The surface this nanobody covers on its target, an N-acetylmuramoyl-L-alanine amidase from Gammaproteobacteria, consists of a helical face, an adjoining patch of largely nonpolar strand residues, and several loops. All structures and binding effects described here are predicted by computation, and none has been measured.

The target sequence is: MTGIIIHCADTPNGRETTAADIDLWHGQRKPPFTRMQDACVGTGPWVGKGQHAVDLKHIGYHFVIRINGAVEVGRRLSETGAHCRGYNQKSIGICLAGTDKFTLEQWQSLKALVTGLQIKLNSLYKAELDVKGHRQLNSAKTCPGFDVPAWLENNRQPLPGHVLTLDNAQEKARES

The starting nanobody, numbered sequentially rather than by an antibody scheme, is: EVQLVESGGGLVQAGGSLRLSCVASGITIGDYLLAWYRQPPGNERDWVATILEEVTAYADSVKGRFTVSRDNAKNTLYLQMNSLEPEDTATYYCWDVEREIWGQGTLVTVSS

Backbone model:
């Protein structure tokens, strides 16, 4: 494991997107993403209706950061991802719900997760994990909707123009 | 056997403070991604805080009032809750995000 790749879900800004949602969509791909059977057992997020986990059979990311900042696990760190062709075996995939504007909670969780993974894994692998956005590795992509090098240079603080406040989601289009 | 056990919940007046503990057995919590969640009566579990190594993140509703920490020597995750409000009333759960292990929860009731 030599890197972290940051993604967005390419969903409307402010719309909730969970690991279970992404798992469904990755299973609808042609061909669908697949996981080894034993890798997906007990990996689904708890959804608040008791203590049931929904097995995630298809999700390609290792982590999903929800609109409220919650971090959900997709694939375990030991499992090869399905999130960036050519990099899946050597990188961790982190997906932010949204397109190009993220809540302050999402920005805080992204900083905590990326920084914490580097601390943990740089020591474990005796090597420095690099951090890139998907579009730095695939010029056909706009994902994750912001400049990851600029974010890293900005002390991992929210980038201007990419902050979503839920109370400014939109009142516009409605001519009332 | 792997277990997370929360404790320290109870009844407290608004404006008060409470410290929750989550003791792990069968696993080491040291460098893993851990979180606190809460479930208000009749509602879904809501994320409260996350900790990985020395880095933390908080839900906006608790930021500045709650502090997550861990003591690796005691294999324990803490949630210090200050300036409690009635809206903080919930069952609080610790969650090992990477291993997907939940605790059984501890009830916090904040009275006005």
């Amino acid at each position: 494991m030599t890197g972290i790749i940051i993604h967005c879900a390419d969903t409307p800004n402010g719309r909730e997107t969970t690991a279970a949602d992404i798992d469904l969509w990755h299973g609808q791909r042609k061909p669908p993403f697949t996981r080894m059977q034993d890798a997906c057992v007990g990996t689904g997020p708890w959804v608040g209706k008791g203590q049931h986990a929904v097995d995630l059979k298809h999700i390609g990311y290792h982590f999903v950061i929800r609109i409220n900042g919650a971090v959900e696990v997709g694939r375990r760190l030991s499992e090869t991802g399905a999130h960036c062709r050519g990099y899946n075996q050597k990188s961790i995939g982190i997906c932010l719900a949204g397109t190009d504007k993220f809540t302050l909670e999402q920005w805080q969780s992204l900083k905590a997760l990326v920084t914490g993974l580097q601390i943990k894994l740089n020591s474990l692998y005796k090597a420095e994990l690099d951090v890139k956005g998907h579009r730095q590795l695939n010029s056909a992509k706009t994902c994750p909707g912001f400049d990851v090098p600029a974010w890293l240079e900005n002390n991992r603080q929210p980038l201007p123009g990419h902050v979503l406040t839920l109370d400014n989601a939109q009142e516009k289009a409605r001519e009332s | 056997e792997v277990q997370l056990v929360e404790s320290g919940g109870g009844l407290v007046q608004a404006g008060g403070s409470l410290r929750l503990s989550c003791v792990a057995s069968g696993i080491t919590i040291g460098d893993y991604l851990l979180a606190w969640y809460r479930q208000p009566p009749g509602n879904e579990r809501d994320w409260v805080a996350t900790i990985l190594e020395e880095v933390t993140a908080y839900a906006d509703s608790v930021k500045g009032r709650f502090t997550v920490s861990r003591d690796n020597a005691k294999n324990t995750l803490y949630l210090q809750m200050n300036s409690l409000e009635p809206e903080d009333t919930a069952t609080y759960y610790c969650w090992d995000v990477e291993r997907e292990i939940w605790g059984q929860g501890t009830l916090v009731t904040v009275s006005s």

The binder's CDR2 lies along the target's helical face, from E105 to K120. CDR1 reaches target F63 on the strand patch, while CDR3 touches target T43, V73 and K120. Each step makes replacements in the incumbent, the best design so far, and is judged against it.

The first variant, V97R, is predicted to bind much less strongly than the starting design. Binder V97, in CDR3, rests against target V73, and with arginine there the nanobody can no longer be placed reliably. A long, charged side chain is presumably a poor substitute in a contact between two small hydrocarbon groups. Valine stays.

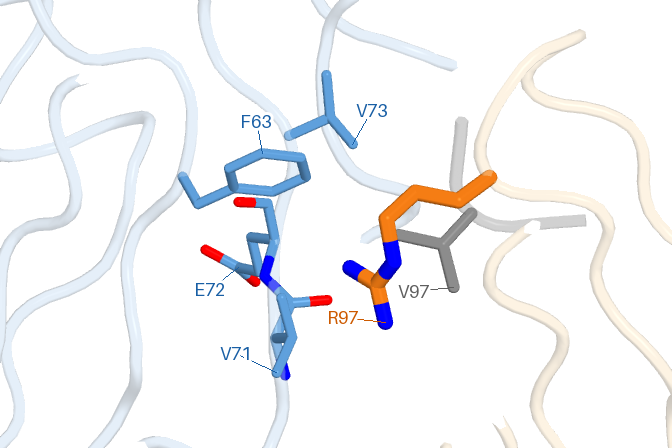
V97R is shown near target F63, V71 and V73, with the old side chain gray, the new one orange and target residues blue. These views use one predicted model apiece and draw its polar contacts as dashes; some don't hold up in repeat predictions, and the text doesn't count them.

If L52Y/E98K is made, the binder is predicted to bind far worse. In the incumbent, L52 of CDR2 lies against target L113, G116 and L117, and E98 of CDR3 forms a salt bridge with target K120. The variant has no dependable binding position and is dropped. Lysine may repel that target lysine, and tyrosine may fit the helix poorly, but this step cannot separate the two.

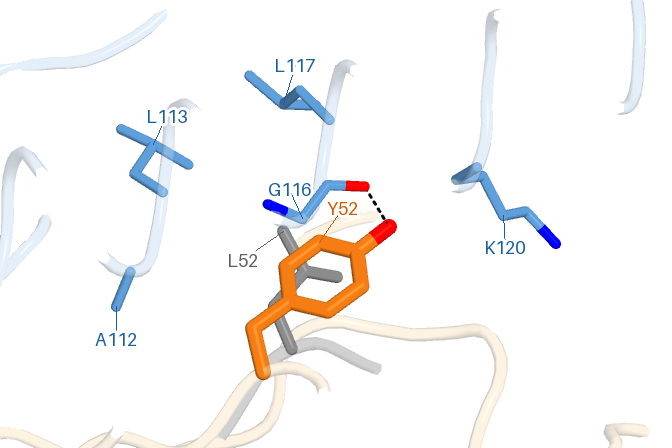
L52Y is shown with target A112, L113, G116, L117 and K120.

When you put Y32E into the binder, predicted affinity for the target rises. The CDR1 tyrosine only grazes target K120, and the glutamate finds no steady partner, although binder K63 now meets target Q108. Extra negative charge near the target's K120 might help, but the contacts do not clearly explain the gain. Y32E is carried forward.

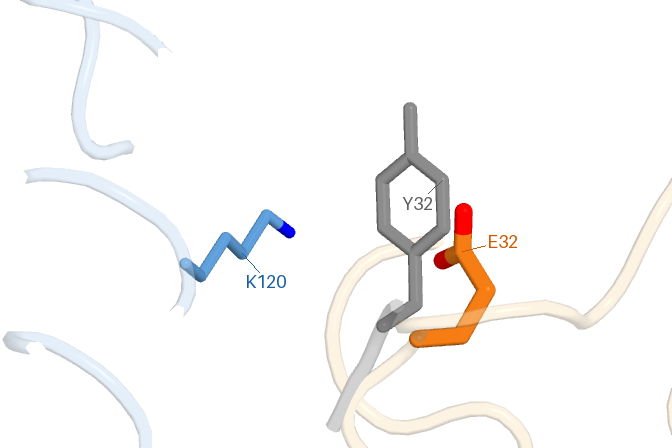
Y32E is shown with target K120.

The T56S/E100R variant is expected to bind more strongly, and it becomes the incumbent. Binder position 56 only brushes the helix with either side chain. In CDR3, E100 gives up a salt bridge with target R76 and a hydrogen bond to the backbone of target T43. Arginine instead lies against target L56 and V73 and hydrogen-bonds to the backbone of V73 and G74. These contacts may outweigh its nearness to positively charged target R35 and the loss of the binder's K63 contact, though neither replacement is tested alone.

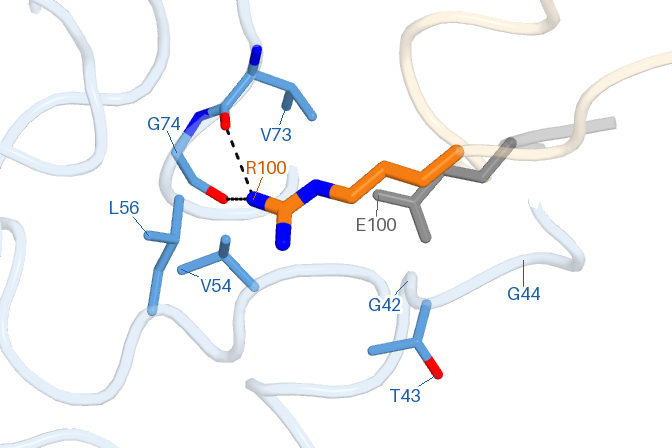
E100R is shown with target T43, L56, V73 and G74.

If L33R is made, the binder is expected to bind far worse. Binder L33, in CDR1, sits against the ring of target F63, and the variant settles into no convincing arrangement. Burying a charge on this nonpolar patch is a likely cost, and leucine is kept.

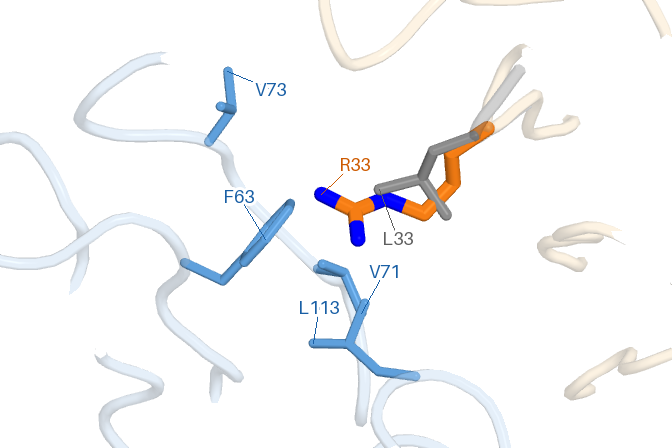
L33R is shown with target F63, V71, V73 and L113.

When you put L33Q into the binder, predicted affinity falls steeply, again without a trustworthy model of the complex. Glutamine is neutral and closer to leucine in size, so charge and length alone cannot account for both results. The simpler inference is that target F63 needs a nonpolar partner. The incumbent stands.

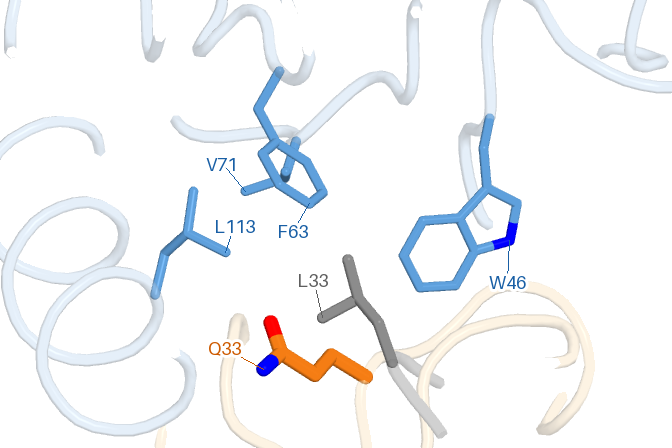
L33Q is shown with target W46, F63, V71 and L113.

The D31L/E53N variant is predicted to bind much less strongly and is discarded. Binder D31, in CDR1, loses its salt bridge with target K120, although leucine still touches that residue and makes a backbone hydrogen bond to it. In CDR2, E53 spans target G116, I119 and K120, whereas the shorter asparagine reaches only I119. The nanobody also shifts. Either the lost charge pair or the reduced coverage of the helix could be responsible.

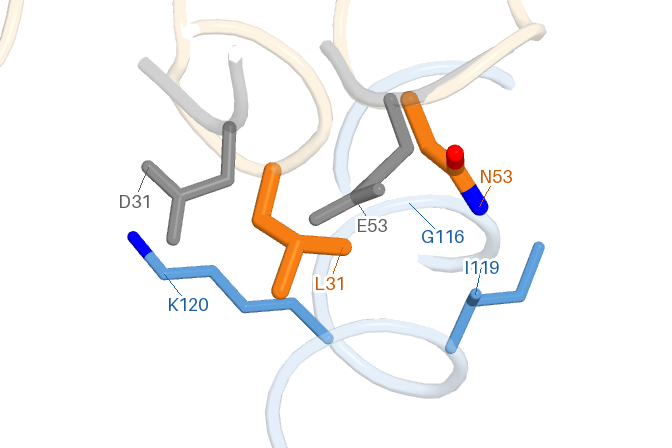
D31L/E53N is shown with target G116, I119 and K120.

If E53W is made, the binder is predicted to bind far worse. The glutamate's contacts with target G116, I119 and K120 give way to a complex too uncertain to interpret. Tryptophan's broad, rigid rings may not fit where a slender chain lies along the helix, and the replacement is not kept.

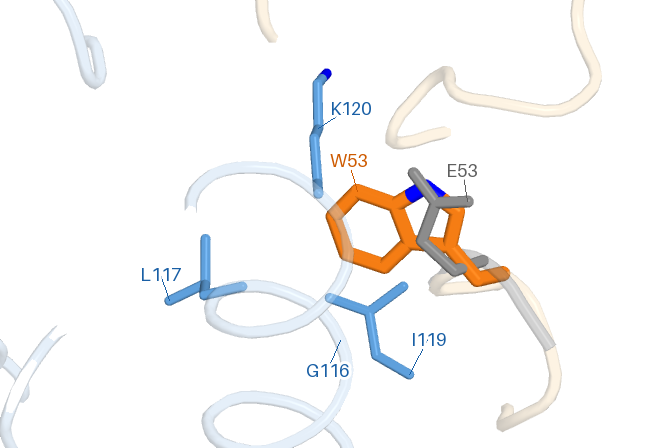
E53W is shown with target G116, L117, I119 and K120.

When you put L52K into the binder, computed affinity drops sharply. The incumbent's L52 covers target G116 and L117, and with lysine no clear binding position emerges. Glycine has no side chain, so the binder can approach the helix closely here, probably leaving little room for water around a charge. Leucine remains.

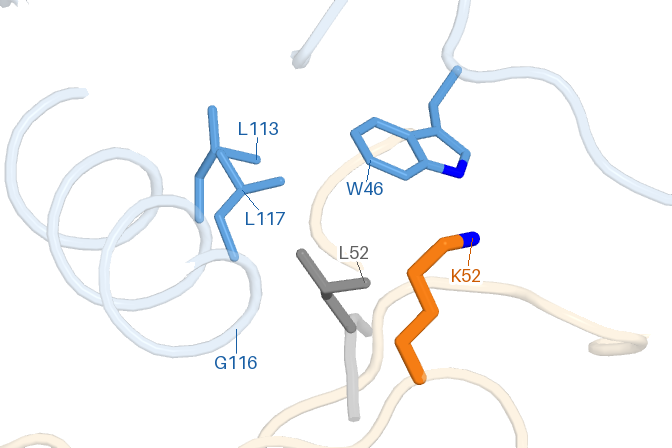
L52K is shown with target W46, L113, G116 and L117.

The E53M variant is predicted to bind much more strongly. Methionine touches the same target residues as glutamate, G116, I119 and K120, so the gain seems to come from the chemistry of the contact. It keeps a long, flexible, unbranched shape while removing a charge from beside the isoleucine and the lysine's hydrocarbon stem. Tryptophan's result suggests that shape matters along with hydrophobicity. E53M joins the incumbent.

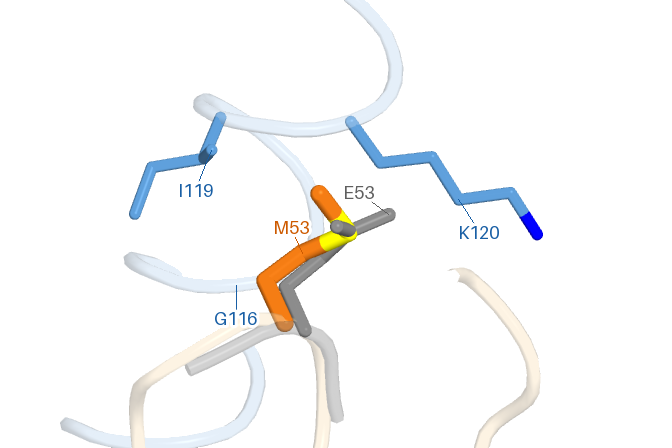
E53M is shown with target G116, I119 and K120.

If E98D/R100Q is made, the binder is expected to bind worse. Shortening binder E98 trades its salt bridge with target K120 for a backbone hydrogen bond to target R76. Glutamine at binder position 100 touches target T43 but lacks arginine's hydrogen bonds to the backbone of target V73 and G74. Either loss could matter, and the pair is set aside.

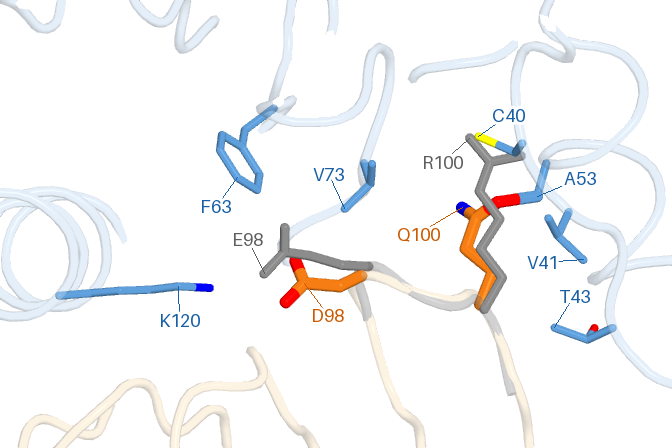
E98D/R100Q is shown with target T43, F63, V73 and K120.

When you put R100D into the binder, predicted affinity falls. Aspartate makes a hydrogen bond to target H52 but abandons target T43, V73 and G74. This lone replacement supports the value of arginine, plausibly for its reach and its ability to donate hydrogen bonds to backbone carbonyls. R100 is retained.

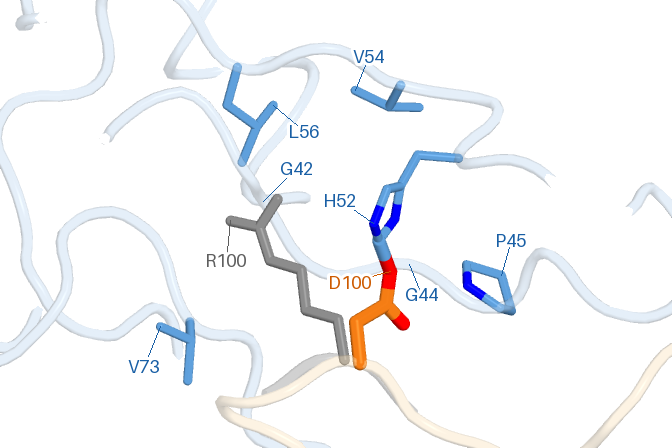
R100D is shown with target H52, V54, L56 and V73.

The L33F/M53D variant is expected to bind much less strongly. It alters both the binder's contact with target F63 and its contact along target G116, I119 and K120, and yields no reliable placement. Phenylalanine may crowd the first site, while aspartate brings a short, charged group to the second. The blame cannot be divided, and neither is kept.

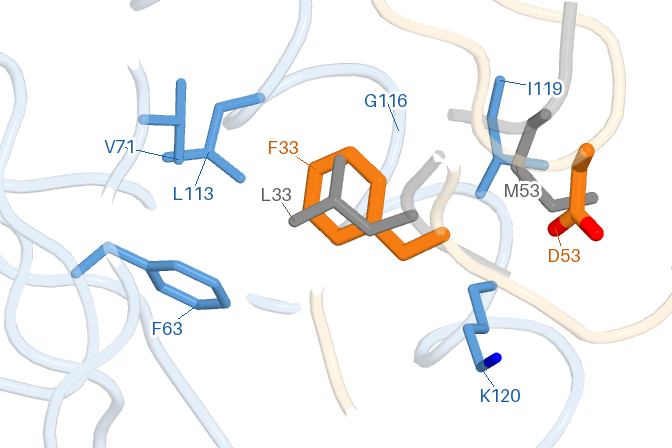
L33F/M53D is shown with target F63, G116, I119 and K120.

If L52E is made, the binder is predicted to bind far worse. As with lysine, replacing the leucine over target G116 and L117 leaves the complex poorly defined. Since both signs of charge fare badly, this site seems to need a nonpolar side chain. The incumbent is unchanged.

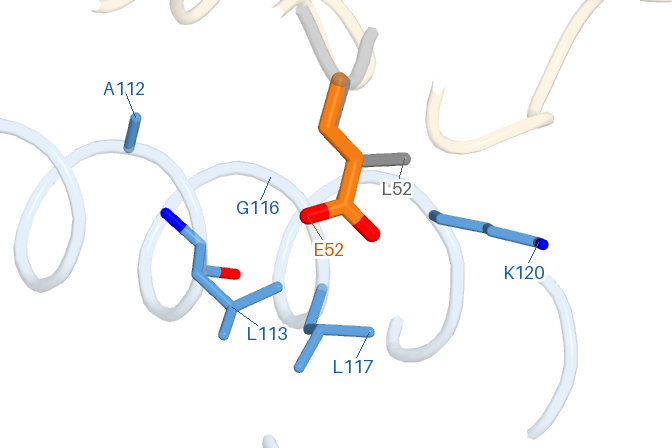
L52E is shown with target A112, L113, G116, L117 and K120.

When you put Y58F/E98L into the binder, modelled affinity falls a long way. Binder position 58, in CDR2, keeps its backbone hydrogen bond to target Q108. Leucine at position 98 finds target F63 and L77 but forfeits the salt bridge with target K120, and binder D31 stops packing against that lysine too. Weaker engagement of K120 is a plausible cause, although an effect of Y58F cannot be excluded. Both replacements are dropped.

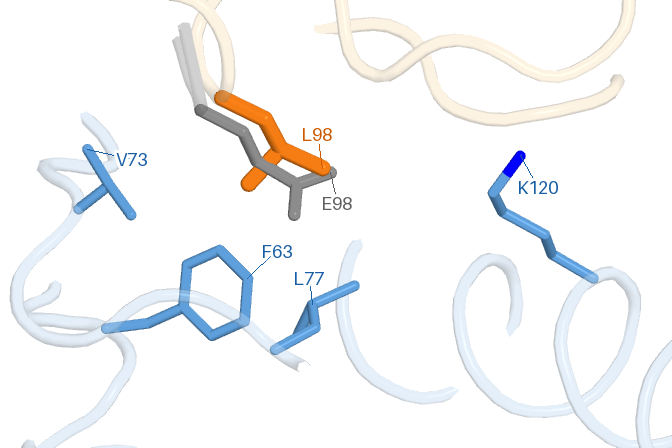
E98L is shown with target F63, V73, L77 and K120.

The L52F variant is predicted to bind about as strongly as the incumbent. The ring keeps target G116 and L117 and adds L113 and K120, but the nanobody shifts. Binder V55 gains target K111, while binder R100 loses its hydrogen bond to target V73 and approaches positively charged target R76. Gains and losses may cancel, and leucine stays.

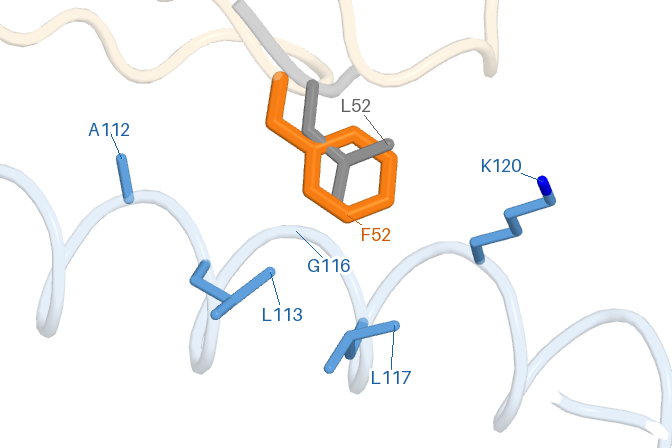
L52F is shown with target A112, L113, G116, L117 and K120.

The best design overall carries Y32E/E53M/T56S/E100R and is predicted to bind far better than the start, with a confidently modelled interface.

Its sequence is: EVQLVESGGGLVQAGGSLRLSCVASGITIGDELLAWYRQPPGNERDWVATILMEVSAYADSVKGRFTVSRDNAKNTLYLQMNSLEPEDTATYYCWDVERRIWGQGTLVTVSS

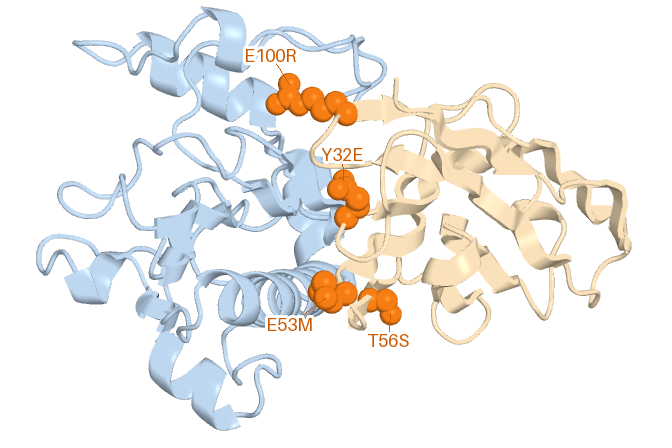
The whole final complex is shown with the target pale blue, the binder pale orange and the side chains that differ from the start as orange spheres.

Against this target, the predictions favor nonpolar side chains of suitable shape at three binder positions: leucine at 33 against target F63, leucine or phenylalanine at 52 over target G116 and L117, and methionine at 53 along target G116, I119 and K120. They also favor keeping binder V97 against target V73. Around these contacts, they favor glutamate at 98 to pair with target K120, arginine at 100 to reach the backbone of target V73 and G74, and glutamate over tyrosine at 32, for less clear reasons. They argue against polar side chains at 33, either charge at 52, tryptophan at 53, arginine at 97 and aspartate at 100. Short polar residues at 53 and departures from glutamate at 98 also look unfavorable, though that evidence comes only from paired replacements.